Researcher: The starting design is a 90-residue minibinder against a VOC family protein from Paenibacillus.

Target sequence: MCGRGSVLNRVVHFELLSRDPGAAASFYADVFGWKTVRGEGDYYRLITGEEGDGTRGINGAAVRPMLPSLPAQTVNTIHVKDLPAYAEKVRSRGGRTLSDVIPLAGVGRFQYCADPDGTPFGLIEYDD

Starting design: ESKEERILKEAFEKAEKKYGEFYDYNALSDNQKKLVKRAVKKYLKRFGPITLDEAGRLAKSVLVGRMKTDKSGEKIINANLDAIEKAKKQ

Predicted starting complex, target first:
Amino acid sequence: MCGRGSVLNRVVHFELLSRDPGAAASFYADVFGWKTVRGEGDYYRLITGEEGDGTRGINGAAVRPMLPSLPAQTVNTIHVKDLPAYAEKVRSRGGRTLSDVIPLAGVGRFQYCADPDGTPFGLIEYDD
Amino acid sequence: ESKEERILKEAFEKAEKKYGEFYDYNALSDNQKKLVKRAVKKYLKRFGPITLDEAGRLAKSVLVGRMKTDKSGEKIINANLDAIEKAKKQ
């Protein structure tokens, strides 16, 4: 009955993989009122809420796929405390890593993965 | 074709073979290519020659870092170069 206490490994970000990220950003801004911020390198930040606004949710980005075999889809990013340990856990449970560990200077480190069905997701570990 | 672009094409090909990662430089948009070429150019000016492993890692860190932060491309590039300099001193 009481099974789900605090979740330590939340989804904290999403990527909308699109061949036309600007058109995708415009669609969601028109329909849902998200704020969009064009970044260098043809990505758009998708701001679904502001810090401290009392709402729930996550922000994301619309971006061209950096793994070229990936179709248009959403790639969730899951926050973890120990990225190498969780990448090994992913592999031991039938998933796989799709990239090496990508250092994100000033942020932490990141790795693309796939579940056993081939669905991609990311792992992020923040710096202390 | 610039020096930076040739380096990046080879780096992405090597990264796919060596690490099992899926890289395709030609799938990057022109603006993504401009961003990562600028990162490599700044690396070369600051540190001299870059290896293919270093170039691939720098490119991915800049592209992914840009999505995951609210910082300009210039700030993301500089943060990566500063981290690399610190690692080289150790």
């Amino acid at each position: 009955m009481c099974g789900r206490g605090s979740v330590l490994n939340r989804v904290v970000h999403f990527e909308l993989l699109s061949r036309d990220p600007g058109a995708a950003a415009s669609f969601y801004a028109d329909v849902f009122g998200w704020k969009t911020v064009r970044g260098e390198g043809d990505y758009y930040r998708l701001i679904t809420g502001e810090e401290g606004d009392g709402t729930r949710g996550i922000n994301g980005a619309a971006v061209r796929p950096m793994l070229p075999s990936l179709p248009a889809q959403t790639v969730n990013t899951i926050h973890v405390k120990d990225l190498p340990a969780y990448a090994e856990k992913v592999r031991s449970r039938g998933g796989r890593t799709l990239s090496d560990v990508i250092p994100l200077a000033g942020v932490g480190r990141f790795q693309y993965c796939a579940d056993p069905d081939g669905t991609p997701f990311g792992l992020i570990e923040y710096d202390d | 074709e610039s020096k930076e672009e040739r380096i990046l094409k080879e780096a992405f090909e090597k990264a796919e073979k060596k690490y099992g990662e899926f890289y395709d430089y030609n799938a990057l948009s022109d603006n993504q290519k401009k961003l990562v070429k600028r990162a490599v150019k700044k690396y070369l000016k600051r540190f001299g020659p870059i290896t293919l492993d270093e170039a691939g890692r720098l490119a991915k860190s800049v592209l992914v870092g840009r999505m995951k932060t609210d910082k300009s491309g210039e700030k993301i590039i500089n943060a990566n170069l500063d981290a690399i300099e610190k690692a080289k001193k150790q």

How does it sit?

Modeller: All structures and binding effects here are computed, not measured. The binder lies against a site made largely of strands. In helix 3, its Val64 meets target Ile102, Leu104 and Phe110, and Lys68 in the next loop pairs with target Glu15. Helix 2 runs beside target Glu40, Gly41 and Asp42, while Tyr19 in helix 1 rests against target Asp100.

Researcher: What happens with Gln32 to His in helix 2 and Ala79 to Leu in helix 4?

Modeller: The pair is predicted to be very harmful. Gln32 sat against target Gly41, and Ala79 only grazed target Ala105. The variant cannot be placed reliably, so its contacts offer no explanation. The start remains the running best.

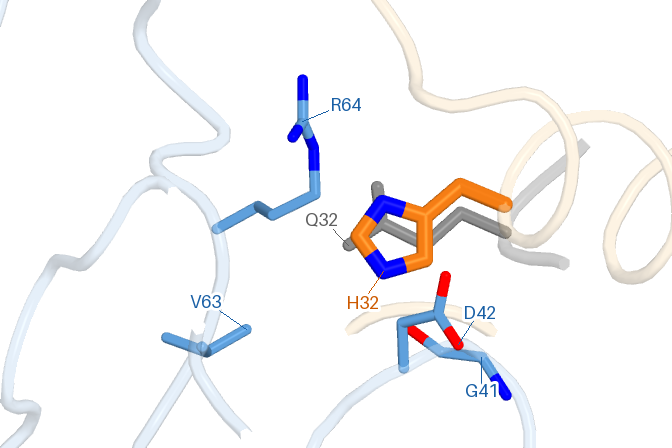
Gln32 to His, overlaid on the earlier pose near target Gly41 and Asp42, with the old side chain gray, the new one orange and target residues blue. In every panel, a dashed line is a polar contact in that particular model; some don't hold up in repeat predictions, and the text doesn't count them.

Researcher: And Leu63 to Val, in helix 3?

Modeller: That is expected to reduce affinity. Leu63 touched target Met66. Valine is shorter and less suited to helices, so it may lose that contact, though there is no dependable pose to check.

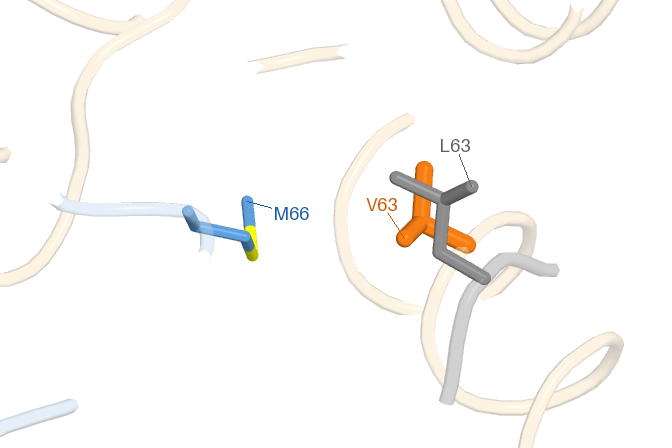
Leu63 to Val beside target Met66.

Researcher: What about two loop replacements, Glu21 to Lys and Ser29 to Glu?

Modeller: They are predicted to diminish binding. Glu21 had no lasting partner, while Ser29 hydrogen-bonded to target Asp42. A glutamate might repel that aspartate, but the variant's placement is uncertain, and either replacement could be responsible.

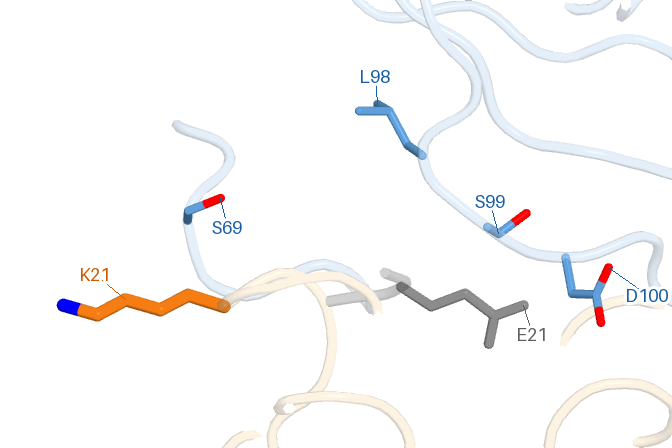
Glu21 to Lys, overlaid on the earlier pose near target Leu98, Ser99 and Asp100.

Researcher: How does Asn31 to Ser fare in helix 2?

Modeller: It is predicted to boost binding, and this design becomes the running best. Asn31 hydrogen-bonded to target Asp42, whereas serine bonds to the backbone of target Gly41. Binder Asp24 also gains a backbone hydrogen bond with target Met66. The smaller polar side chain may let the binder settle more closely.

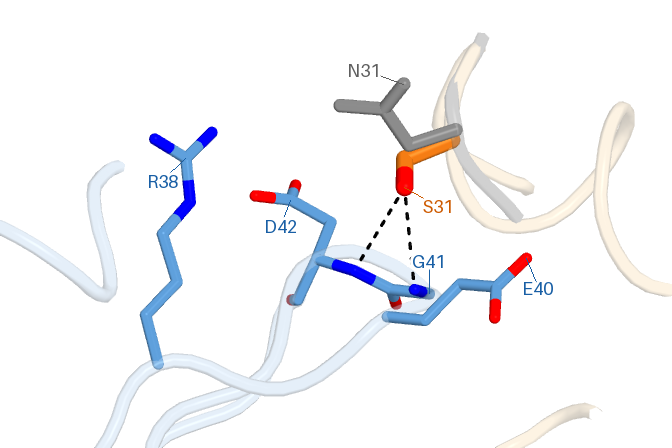
Asn31 to Ser beside target Gly41 and Asp42.

Researcher: Keeping Ser31, what of Tyr19 to Arg in helix 1 and Asp24 to Leu in the following loop?

Modeller: This design is expected to reduce affinity. Arg19 adds a salt bridge to target Asp100, while Leu24 keeps the backbone bond but loses contact with target Pro68. The new charge pair may not repay the loss of the aromatic ring or that loop contact.

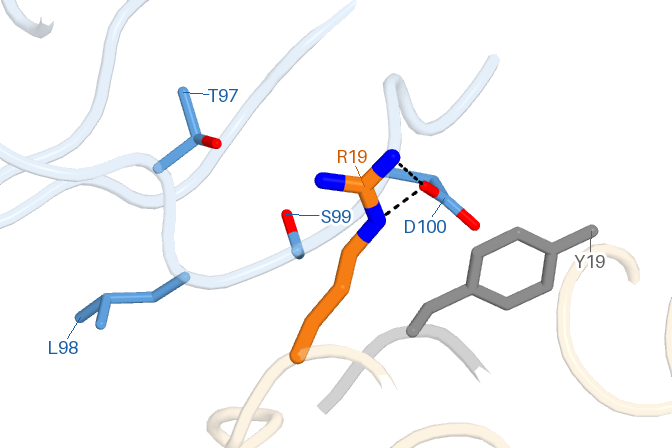
Tyr19 to Arg near target Ser99 and Asp100.

Researcher: Suppose the replacements are Phe22 to Tyr in that loop and Arg38 to Lys in helix 2.

Modeller: Together they are predicted to be harmful. Tyr22 still touches target Leu70, Leu98 and Tyr112, but its backbone bond to Leu98 goes. Lys38 loses the salt bridge to target Glu40, perhaps because it lacks arginine's reach and broad charged tip.

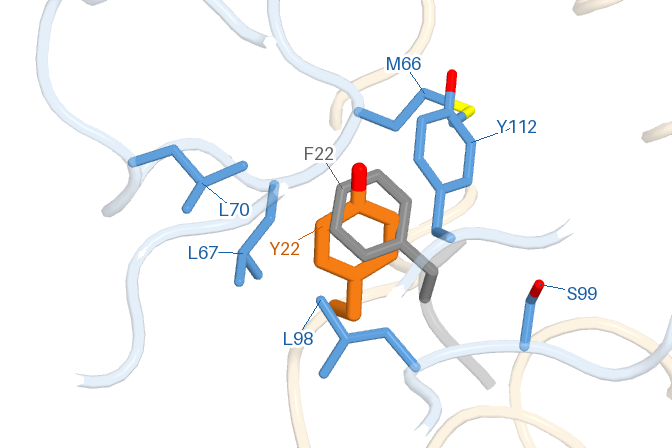
Phe22 to Tyr among target Leu70, Leu98 and Tyr112.

Researcher: What does Arg66 to Pro do in helix 3?

Modeller: It is predicted to diminish binding. Arg66 lay against target Tyr43 and hydrogen-bonded to it through the backbone. Proline meets target His13 and Phe110 instead, and binder Val64 loses target Leu104. Proline has no backbone amide hydrogen and probably distorts this end of the helix.

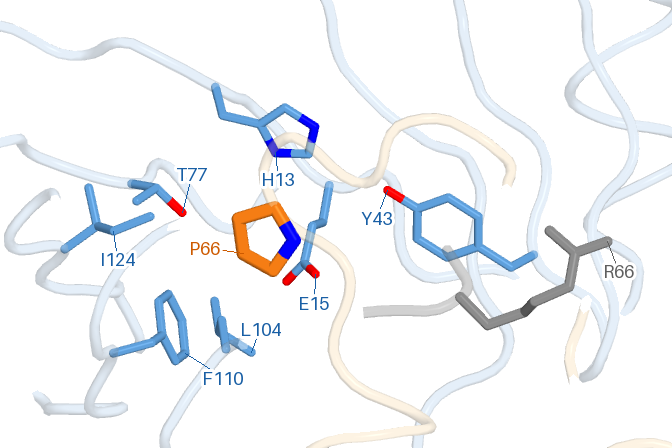
Arg66 to Pro, with the old binder overlaid on the new pose, near target His13, Tyr43 and Phe110.

Researcher: And Tyr23 to Phe with Lys68 to Phe, both in loops?

Modeller: These are expected to enhance affinity, and both join Ser31 in the running best. Phe23 keeps target Met66 and adds Ser99 and Tyr112. Position 68 gives up hydrogen bonds to target His13 and Thr77 and the Glu15 salt bridge, and its ring sits among target His13, Leu104, Val107, Phe110 and Ile124. That mostly nonpolar patch plausibly prefers a ring to a charge, although neither replacement is seen alone.

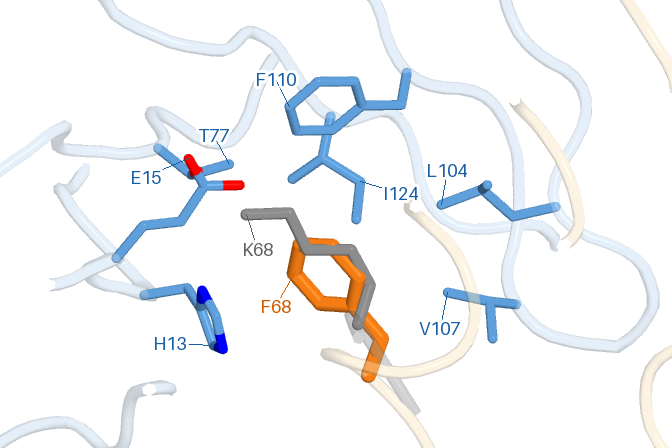
Lys68 to Phe among target His13, Leu104, Val107, Phe110 and Ile124.

Researcher: From there, how about Met67 to Arg in helix 3 and Asn80 to Met in helix 4?

Modeller: The combination is predicted to be harmful. Arg67 gains a salt bridge to target Glu15 and a hydrogen bond to Tyr112, but loses methionine's contacts with target Tyr43 and Ala61. Met80 rests on target Pro103, Leu104 and Ala105, a stretch asparagine only brushed. Burying arginine's charge may cost more than these additions return.

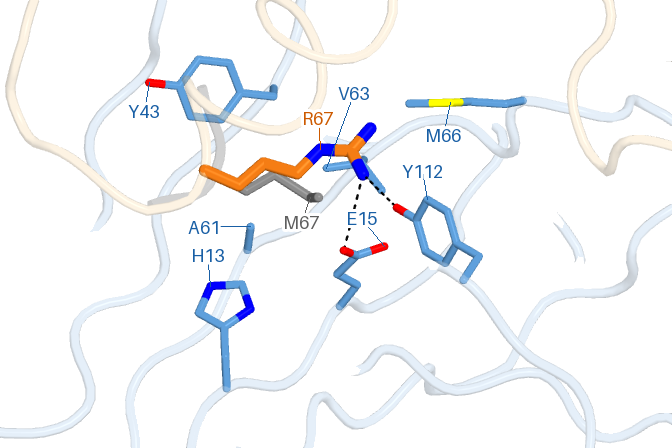
Met67 to Arg near target Glu15, Tyr43, Ala61 and Tyr112.

Researcher: What follows from the loop replacements Phe22 to Met and Ala27 to Asp?

Modeller: They are expected to reduce affinity. Position 22 loses target Leu70, position 27 loses target Leu67, and binder Val64 parts from target Tyr112. Removing a ring and adding a charge probably suits this leucine-rich surface poorly.

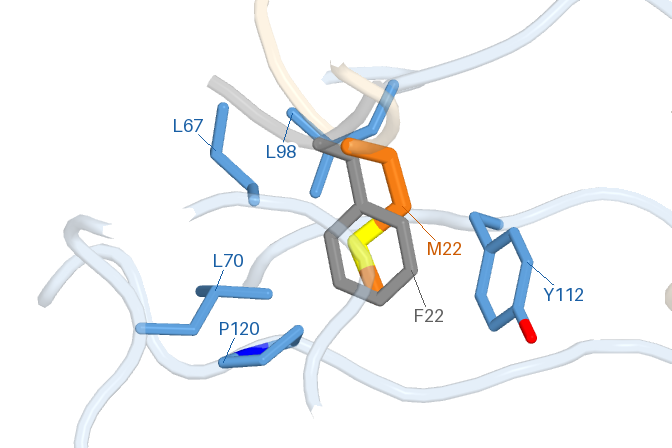
Phe22 to Met near target Leu70, Leu98 and Tyr112.

Researcher: Within helix 3, what about Val64 to Trp and Arg66 to Gly?

Modeller: That pairing is predicted to diminish binding. Trp64 reaches target Met66 and hydrogen-bonds to target Tyr112 but leaves Leu104. Gly66 makes only a backbone bond to target Tyr43, and binder Ser31 loses target Gly41. The bulky ring may shift the binder, or glycine may loosen the helix.

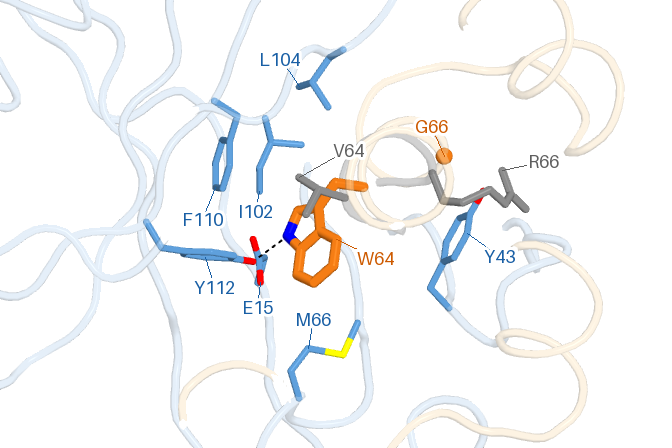
Val64 to Trp and Arg66 to Gly near target Tyr43, Met66, Leu104 and Tyr112.

Researcher: And Glu21 to Leu in the loop, with Arg38 to Glu in helix 2?

Modeller: This is predicted to be harmful. Glu21's salt bridge to target Arg96 gives way to a nonpolar contact with target Leu67, and Arg38's bridge to target Glu40 disappears. Lysine at 38 lost that bridge too, which suggests a preference for arginine, though both designs carry another replacement.

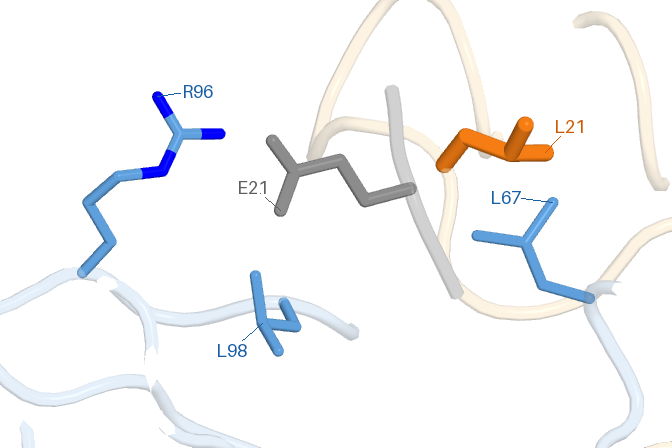
Glu21 to Leu near target Leu67, Arg96 and Leu98.

Researcher: How do Arg57 to Met in helix 3 and Phe68 to Trp in the next loop compare?

Modeller: They are predicted to be harmless but bring no clear gain, so the running best stands. Met57 keeps target Pro103 and adds Asp100. Trp68 retains phenylalanine's partners and extends to target Val12, Thr77 and Tyr126. The patch seems to have room for a larger ring, but extra contacts need not mean a better design.

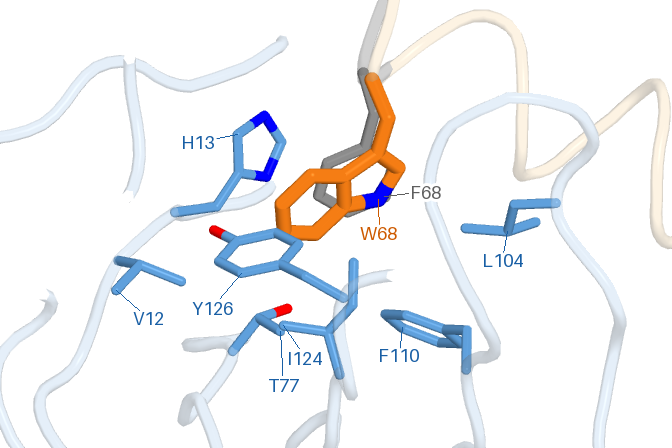
Phe68 to Trp among target Val12, His13, Phe110 and Tyr126.

Researcher: What about Tyr19 to Leu in helix 1 with Ser61 to Phe in helix 3?

Modeller: These are expected to reduce affinity sharply. In the running best, Tyr19 lies along target Thr97 through Asp100 and hydrogen-bonds to Asp100. Leucine covers less of that stretch and loses the bonding. Phe61 touches target Ile102 and Pro103 but forfeits serine's bond to the Pro103 backbone, and binder Arg57, Val64 and Phe68 also shed contacts. The lost hydroxyls may have helped position the binder.

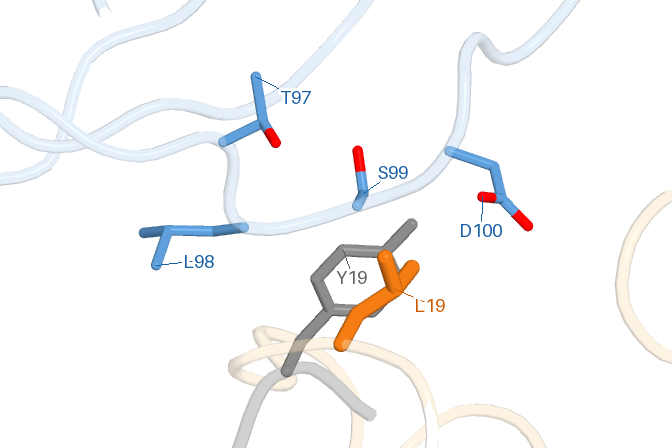
Tyr19 to Leu beside target Thr97, Leu98, Ser99 and Asp100.

Researcher: And Lys60 to Met with Arg66 to Met, both in helix 3?

Modeller: The pair is predicted to be helpful, and both enter the running best. Met60 keeps target Ile102 and adds Tyr112. Binder Met66 stays against target Glu40 and Tyr43, though without arginine's Gly39 contact or its bond to the Glu40 backbone. New hydrogen bonds link binder Gln32 to target Tyr43 and binder Gly73 to target Glu40. Methionine may supply the useful length of the old side chains without their charge, but the credit cannot be divided.

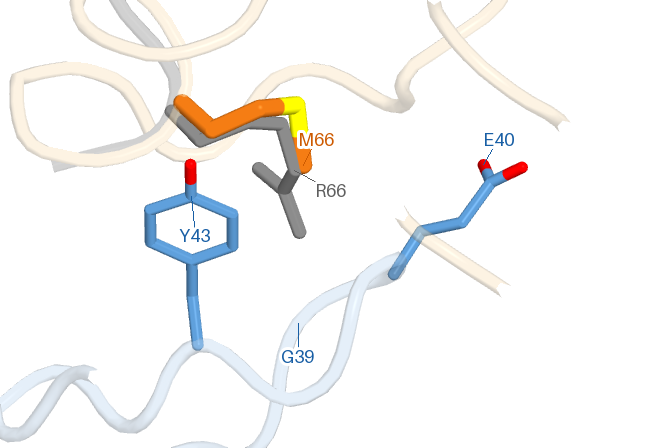
Arg66 to Met beside target Gly39, Glu40 and Tyr43.

Researcher: On that design, what does Phe23 to Trp do in the loop?

Modeller: It is expected to leave affinity about unchanged, so Phe23 stays. Either ring touches target Met66 and Tyr112. Tryptophan finds no new partner, and binder Met60 loses its contact with target Tyr112.

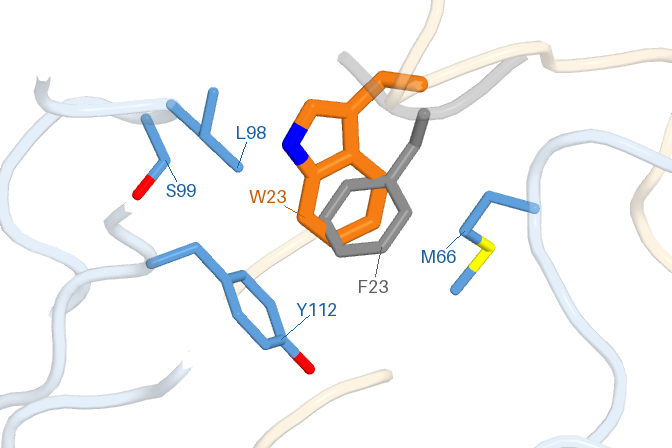
Phe23 to Trp near target Met66 and Tyr112.

Researcher: Which design is best overall?

Modeller: The one combining Tyr23 to Phe, Asn31 to Ser, Lys60 to Met, Arg66 to Met and Lys68 to Phe. Together they are predicted to boost binding greatly over the start, and the modelled interface is confident.

Final design: ESKEERILKEAFEKAEKKYGEFFDYNALSDSQKKLVKRAVKKYLKRFGPITLDEAGRLAMSVLVGMMFTDKSGEKIINANLDAIEKAKKQ

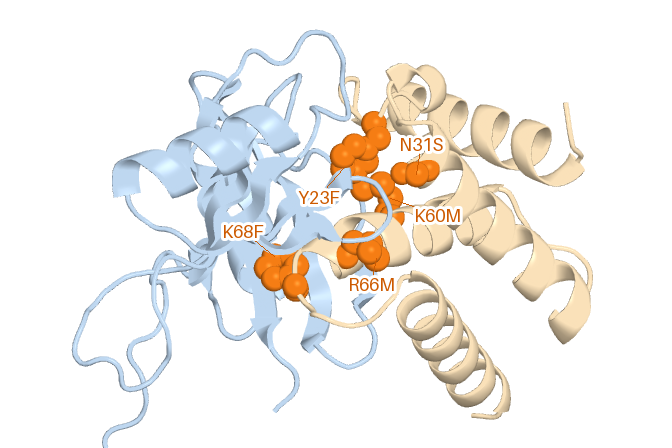
The whole final complex, with the target pale blue, the binder pale orange and side chains that differ from the start as orange spheres.

Researcher: So what does this target want from a binder?

Modeller: The predictions favor a nonpolar center. That means an aromatic ring at binder position 68 against target His13, Phe110 and Ile124, and another at 23 against target Met66 and Tyr112, with phenylalanine sufficient at both. In helix 3 they favor leucine at 63, compact valine at 64, and methionines at 60, 66 and 67.

Around that center, they favor well-placed polar groups: binder Tyr19 for target Asp100, binder Ser31 and Ser61 for the backbones of target Gly41 and Pro103, and binder Arg38 for target Glu40. They argue for keeping binder Phe22, and against proline or glycine at 66, arginine at 67, bulky rings at 61 or 64, and acids at 27 or 29. Most of these preferences rest on paired replacements, so the clearest are serine at 31, leucine over valine at 63, and no proline at 66.